# Side-chain replacements in a nanobody against an NlpC/P60 protein

The target is an NlpC/P60 domain-containing protein from Aminobacterium sp., possibly a single domain of it.

Target sequence: MKIPKPNREEIVQRALSLVGAPSSFPRSEKSRDCMDLALFAYDYQMKRPDNNENPFLARSSMVKEFLRESRWKLVEAPLPGDALFFLVSTGWHFGIYVGNDRFVHAGNGAFTTSLLSRWRRYLRGCYSWR

Starting nanobody: QVQLQESGGGLVQAGGSLRLSCVASGRSLSNSPMVWFRQAPGKERKFVAAIRRGIPNYAESVKGRFTISRDNAKNTVHLQMNSLKPEDTAVYYCHSYDFEITKGYWGKGTQVTVSS

Backbone model:
């Protein structure tokens, strides 16, 4: 059986199913990071680099590799299921737009929703999964 | 390694009910969502429901009719499907994701057929 790429509703519901789950960076046995959110929501497999030296560079490498996949299209405004990439003081930050100005991301100790309008100054790109 | 096995599918008349089960074996994925998808012939696979730590979420098309639940002691997830409609006809797949090795697992599916 061929496993199709998830559609927009599926991506949104996968992302929402992680709200409240413990998050941290670096990740641990019991907590997940923003790339775990991305890989789960898009049902995507990627070998994680070891992050024992510099977890910020490892995450940036994963973000670049994930975006280099040929299925992403840069868009001006997100639709539900689109990937959001932010640049914050600690580096790249990822979220999944779920509609109504909200996105899911690794927040303060847990995956949470936040308002895109309040994060717009950090936003660097919106990408649709084709 | 994880293996997922669905059961409980069958033929039912519209308005009827079925209860699907998915038993997981192998590595524990207790902190991962357990997810049901369905695929009708010639259609894209669609999300049905997910449960993580007792908190469910549902596709709009099944809210109020389907209930997902998880029995951690038996490593089993259930999907209670009530008020079934012909458009619910599909192969239903159980899915989970291993965040440690970043790999998704899928069951082989169970057929649900709803006749008018």
């Amino acid at each position: 059986m061929k496993i199709p790429k998830p559609n927009r509703e599926e991506i949104v519901q996968r992302a929402l199913s992680l709200v409240g789950a413990p998050s941290s960076f670096p990740r641990s046995e019991k907590s997940r990071d923003c790339m775990d959110l991305a890989l789960f929501a898009y049902d995507y497999q990627m070998k994680r680099p070891d992050n024992n030296e510099n977890p910020f560079l490892a995450r940036s490498s994963m973000v670049k590799e994930f975006l280099r996949e040929s299925r992403w299209k840069l868009v001006e405004a997100p639709l539900p299921g689109d990937a959001l990439f932010f640049l914050v003081s600690t580096g790249w930050h990822f979220g999944i737009y779920v509609g109504n100005d909200r996105f899911v991301h690794a927040g303060n100790g847990a995956f949470t929703t936040s308002l895109l309008s309040r994060w717009r100054r950090y936003l660097r790109g919106c990408y649709s999964w084709r | 390694q994880v293996q997922l096995q669905e059961s409980g599918g069958g033929l039912v008349q519209a308005g009827g009910s079925l209860r699907l089960s998915c038993v997981a074996s192998g590595r524990s994925l207790s902190n991962s969502p357990m997810v049901w998808f369905r695929q009708a012939p010639g259609k894209e696979r669609k999300f049905v429901a997910a449960i993580r730590r007792g908190i469910p979420n549902y596709a709009e098309s099944v809210k109020g009719r389907f209930t997902i639940s998880r029995d951690n002691a038996k490593n089993t997830v259930h999907l209670q499907m009530n008020s079934l409609k012909p458009e619910d006809t599909a192969v239903y797949y159980c899915h989970s994701y291993d965040f440690e090795i970043t790999k998704g697992y899928w069951g082989k599916g169970t057929q649900v057929t709803v006749s008018s």

Numbering runs sequentially along each chain, without an antibody scheme. All structures here are modeled, and every binding outcome is a prediction rather than a measurement.

The starting binder lays CDR3 across a helical surface: its Tyr97, Phe99 and Thr102 cover target Leu18, Leu39 and Phe40 between them, while its Glu100 pairs with target Arg32. Pro33 in CDR1 joins this hydrophobic patch, CDR2 reaches target Gln13 and Ala21, and the framework leans against the target's N-terminal region. Each variant builds on the running best, initially this design.

## Tyr97Leu

Tyr97Leu is expected to weaken the complex. The binder's CDR3 tyrosine rests against target Leu39 and Phe40 and hydrogen-bonds to the Tyr44 backbone. Leucine lacks both ring and hydroxyl, which may explain the loss, though the variant yields no reliable pose to inspect.

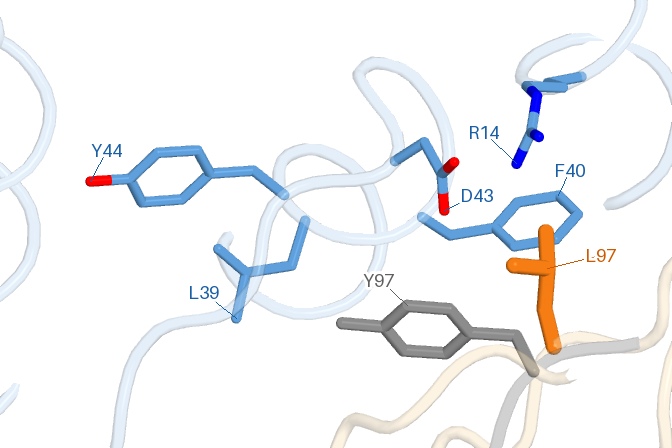
Tyr97Leu laid onto the earlier pose near target Leu39, Phe40 and Tyr44, with the old side chain gray, the new one orange and target residues blue. In every panel, a dashed line is a polar contact in that particular model; the text counts only contacts that most of the models share.

## His95Tyr and Tyr97Phe

With His95Tyr and Tyr97Phe, predicted binding is diminished. Binder His95 hydrogen-bonds to target Arg14, and tyrosine is bulkier, while phenylalanine at 97 cannot bond to the target's Tyr44 backbone. The placement becomes uncertain, and either replacement could be responsible.

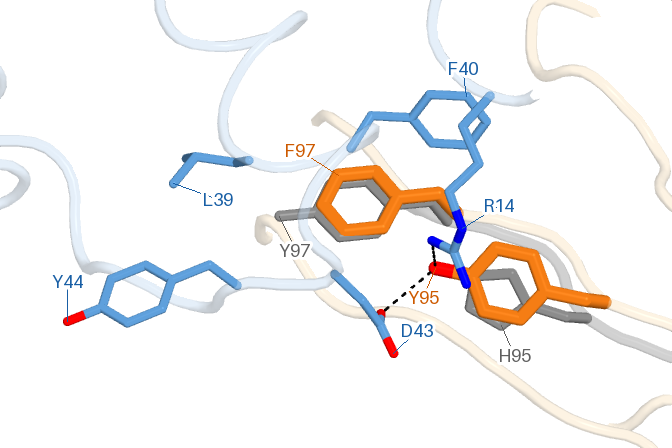
His95Tyr and Tyr97Phe with target Arg14, Leu39, Phe40 and Tyr44.

## Pro33Leu and Arg53Leu

When Pro33Leu and Arg53Leu are introduced, predicted binding improves greatly. In CDR1, Leu33 keeps proline's contacts with target Leu18 and Phe40 but leaves Ser17. In CDR2, Arg53 has no steady partner, whereas Leu53 settles against target Pro22 and Lys30. A proline ring and a lysine's hydrocarbon stem plausibly suit leucine better than another positive charge.

The binder also shifts. Its Asn31 gains a hydrogen bond to target Glu29 and its Lys46 a salt bridge to Glu9, while hydrogen bonds to target Gln13 and Arg14 disappear. The gain belongs to the pair, and both replacements enter the running best.

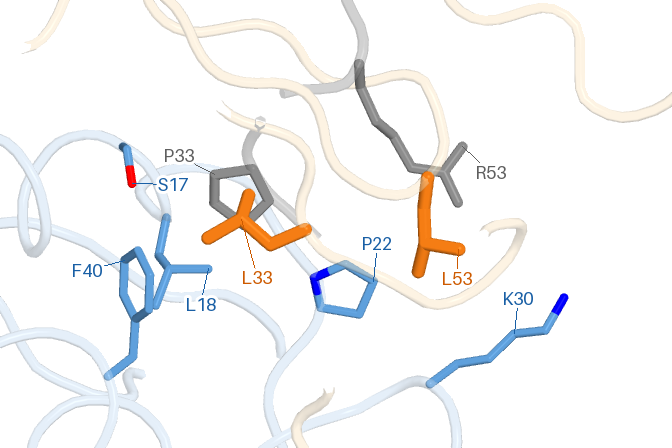
Pro33Leu and Arg53Leu with target Leu18, Pro22, Lys30 and Phe40.

## Leu33Gly and Phe99Leu

The combination of Leu33Gly and Phe99Leu seems to hurt predicted binding badly. Binder Leu33 covers target Leu18 and Phe40, and Phe99 lies against Leu18, Arg32 and Asp36. Shrinking both probably strips the cover from Leu18, but no dependable pose emerges and their effects cannot be separated.

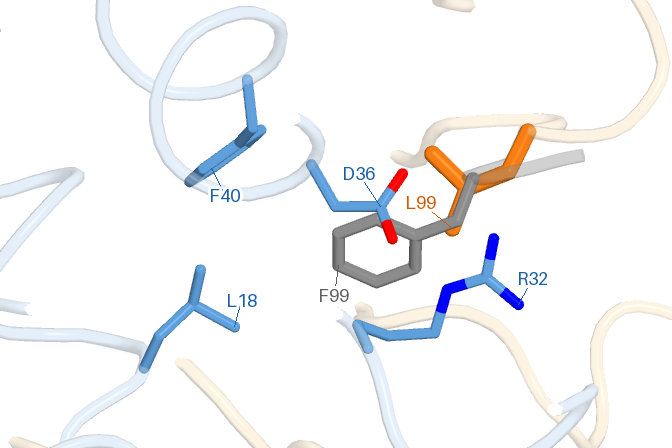
Phe99Leu laid onto the earlier pose among target Leu18, Arg32, Asp36 and Phe40.

## Leu53Gly

The Leu53Gly variant is predicted to be a much weaker binder than the running best. Glycine removes the side chain that meets target Pro22 and Lys30 and may loosen CDR2. The model no longer places the binder convincingly, suggesting that this leucine helps anchor it.

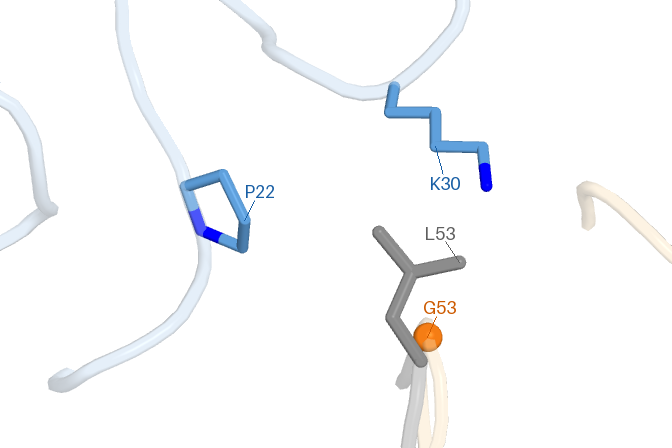
Leu53Gly with target Pro22 and Lys30.

## Arg52Tyr

The Arg52Tyr variant is modeled to bind more tightly than the running best. In CDR2, Arg52 touches target Ala21 and hydrogen-bonds to the Lys30 backbone. Tyrosine gives up that bond but keeps Ala21, adds contact with Leu18 and Arg32, and hydrogen-bonds to Arg32. A neutral ring with a polar tip probably suits this border between hydrophobic and positive surface.

Elsewhere, binder Phe99 and Glu100 gain backbone hydrogen bonds to target Arg48, while binder Asn57 loses its bond to the Val19 backbone. Tyr52 is carried forward.

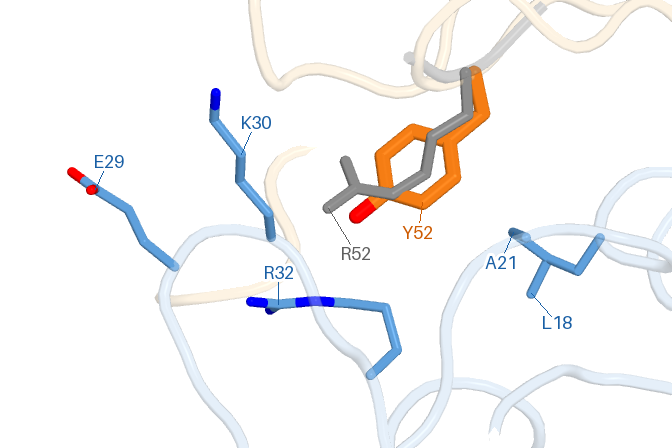
Arg52Tyr with target Leu18, Ala21, Lys30 and Arg32.

## Phe99Arg

Phe99Arg is expected to weaken the complex severely. The binder's ring sits among target Leu18, Arg32 and Asp36. Arginine might pair with Asp36, but it would also bring positive charge beside Arg32 and replace a flat hydrophobic surface. This reasoning is tentative, since the variant's pose is unresolved.

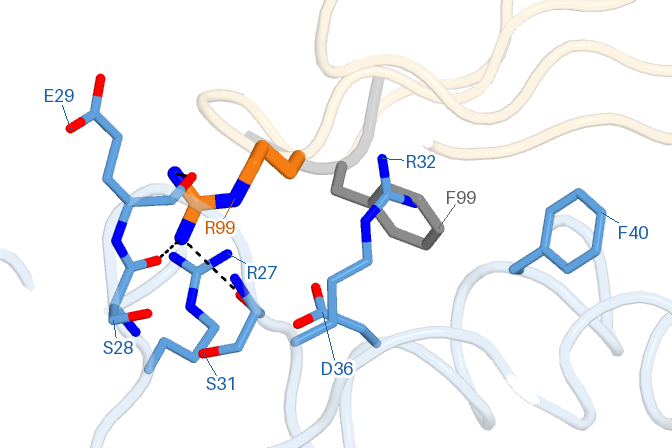
Phe99Arg with target Arg27, Arg32, Asp36 and Phe40.

## Tyr97Lys

With Tyr97Lys, predicted binding is sharply diminished. In the running best, binder Tyr97 rests against target Phe40. Lysine keeps that contact, adds Leu39 and hydrogen-bonds to the Tyr44 backbone, which looks promising locally. However, binder Leu53 loses target Lys30, Ile55 loses Ala21, and Phe99 loses Leu18. Despite new framework contacts, the replacement appears to unseat the hydrophobic center.

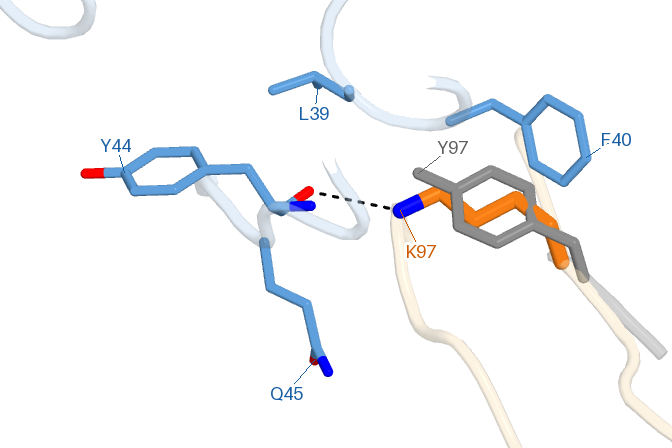
Tyr97Lys with target Leu39, Phe40 and Tyr44.

## Tyr58Leu

When Tyr58Leu is introduced, predicted binding is essentially unchanged. This CDR2 tyrosine only grazes target Gln13, and leucine has no persistent partner, so there is probably little to lose. The running best keeps Tyr58.

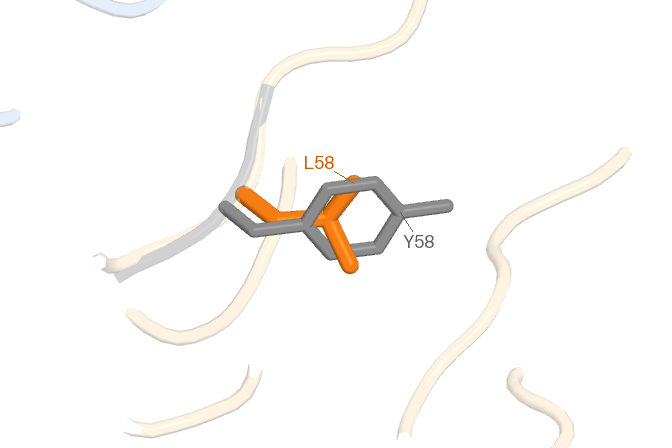
Tyr58Leu, with no target residue close enough to be drawn.

## Ala59Leu

The Ala59Leu change seems to do little to predicted binding. Both side chains merely brush target Gln13 from the edge of CDR2, so the added bulk apparently finds nothing to fill. Ala59 stays.

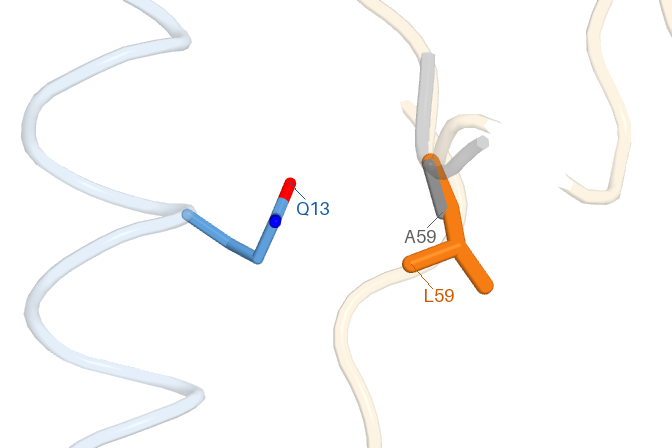
Ala59Leu with target Gln13.

## Leu53Ala and Tyr97Arg

The variant with Leu53Ala and Tyr97Arg is predicted to be a weaker binder than the running best. Binder Ala53 retains target Pro22 but loses Lys30. Arg97 keeps Phe40, forms a salt bridge with Asp43, and hydrogen-bonds to the Leu39 and Tyr44 backbones. Meanwhile, binder Tyr52 and Phe99 both lose target Leu18. The polar gains apparently fail to repay the lost packing, although neither replacement can be blamed alone.

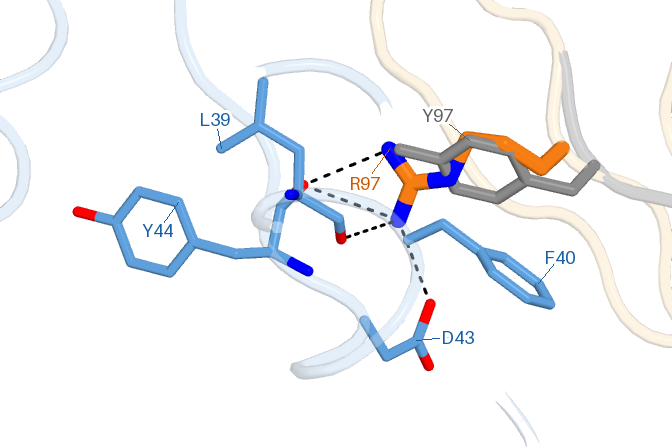
Tyr97Arg with target Leu39, Phe40, Asp43 and Tyr44.

## Tyr58Arg and Tyr97Lys

The variant carrying Tyr58Arg and Tyr97Lys is modeled to bind far less tightly than the running best. Binder Arg58 loses tyrosine's faint touch on target Gln13, and Lys97 again reaches Leu39, Phe40 and the Tyr44 backbone. Binder Phe99 leaves target Leu18, and the CDR3 backbone bonds to Arg48 disappear. Since Tyr97Lys alone causes a large drop, it is the likely culprit.

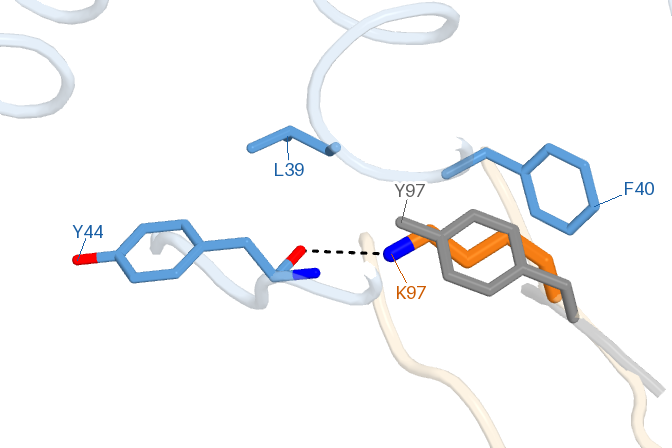
Tyr97Lys with target Leu39, Phe40 and Tyr44.

## Phe99Tyr

Phe99Tyr is expected to weaken the complex greatly. It adds only a hydroxyl to the binder ring lying against target Leu18, Arg32 and Asp36, yet no trustworthy pose results. Together with the arginine result, this suggests a snug site that poorly accommodates a longer, polar-tipped side chain.

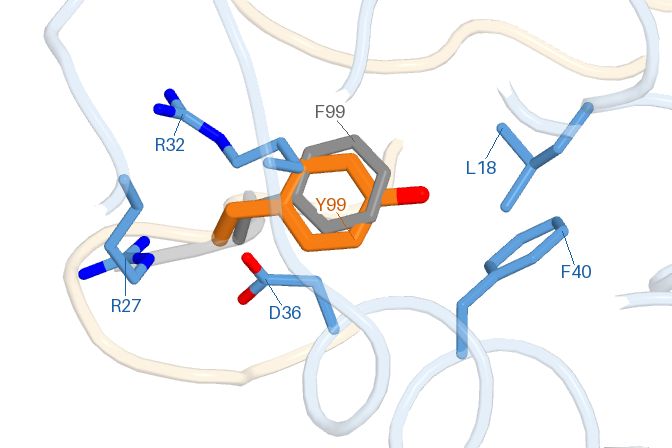
Phe99Tyr with target Leu18, Arg32, Asp36 and Phe40.

## Asn31Lys

With Asn31Lys, predicted binding is preserved. In the running best, this CDR1 asparagine only skims target Glu29 and Lys30. Lysine lies against Glu29 and forms a salt bridge with it, without a clear benefit, perhaps because water competes for charges at the rim. Asn31 is retained.

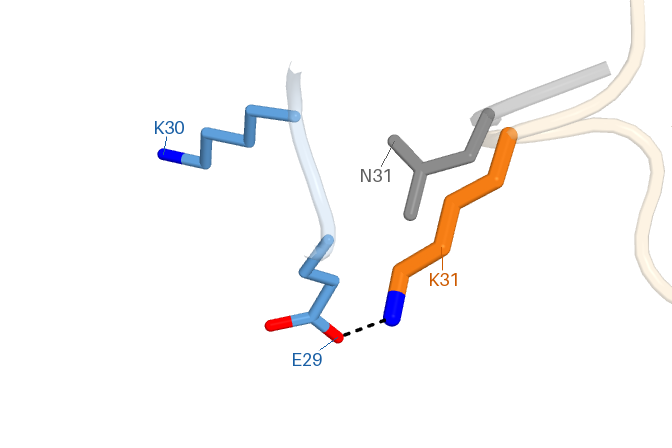
Asn31Lys with target Glu29 and Lys30.

## Thr102Glu

When Thr102Glu is introduced, predicted binding is greatly weakened. The binder's CDR3 threonine touches target Leu39 and hydrogen-bonds to the Met46 backbone. Glutamate is longer, charged and lacks the donor hydroxyl, so it probably suits neither role. Its actual placement remains uncertain.

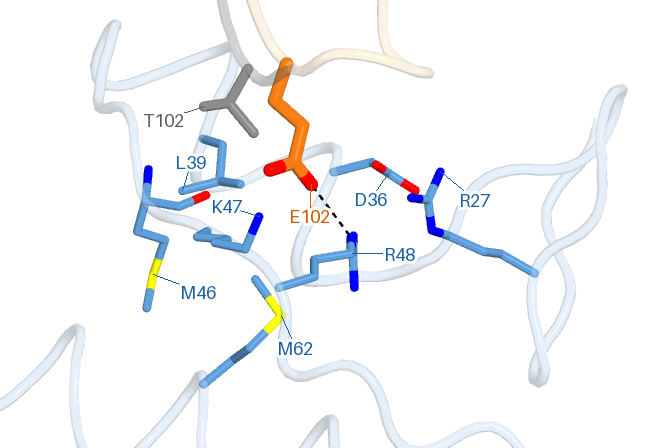
Thr102Glu with target Asp36, Leu39, Met46 and Arg48.

## Ile55Asn and Asn57Thr

Together, Ile55Asn and Asn57Thr seem to leave predicted binding about the same. Binder position 55 trades contact with target Ala21 for a hydrogen bond to the Val19 backbone. Position 57 stays against target Ser17 but loses its bond to that residue's backbone. These CDR2 exchanges may offset each other, and neither is kept.

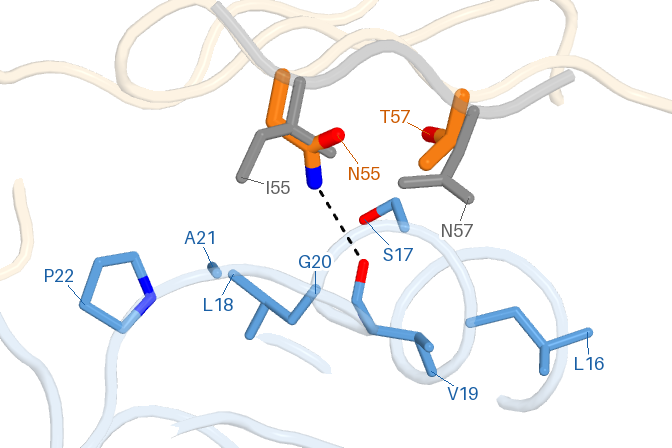
Ile55Asn and Asn57Thr with target Ser17, Val19 and Ala21.

## The resulting design

The best design overall carries Pro33Leu, Arg52Tyr and Arg53Leu. It is predicted to bind far better than the start, and its interface is modeled with confidence.

Final sequence: QVQLQESGGGLVQAGGSLRLSCVASGRSLSNSLMVWFRQAPGKERKFVAAIYLGIPNYAESVKGRFTISRDNAKNTVHLQMNSLKPEDTAVYYCHSYDFEITKGYWGKGTQVTVSS

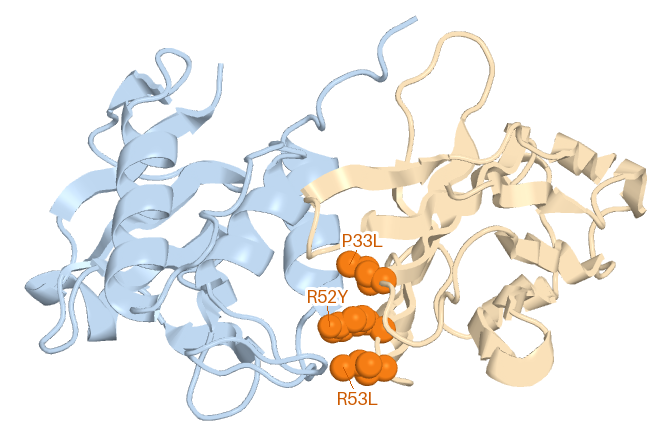
The final complex, with the target pale blue, the binder pale orange and side chains that differ from the start as orange spheres.

## What this target wants from a binder

The predictions favor hydrophobic cover over target Leu18 and Phe40, supplied by binder Leu33, Val35, Tyr52, Tyr97 and Phe99. Position 52 does better with tyrosine than arginine, spanning target Leu18 and Ala21 while hydrogen-bonding to Arg32. Position 53 favors leucine against target Pro22 and Lys30. Leu33 belongs to the favored design, though its contribution is never isolated.

In CDR3, the predictions favor keeping tyrosine at 97, phenylalanine at 99 and a small hydroxyl-bearing threonine at 102. The final model also pairs binder Glu100 with target Arg27 and Arg32, and framework Arg45 and Lys46 with target Glu10 and Glu9, though no variant tests these bridges. Binder positions 31, 58 and 59, and the pair 55 and 57, tolerate the replacements tried without gaining from them.

The predictions argue against glycine at 53, leucine or positive charge at 97, a polar tip at 99, and glutamate at 102. Above all, they disfavor gaining a local hydrogen bond or salt bridge at the cost of packing around target Leu18.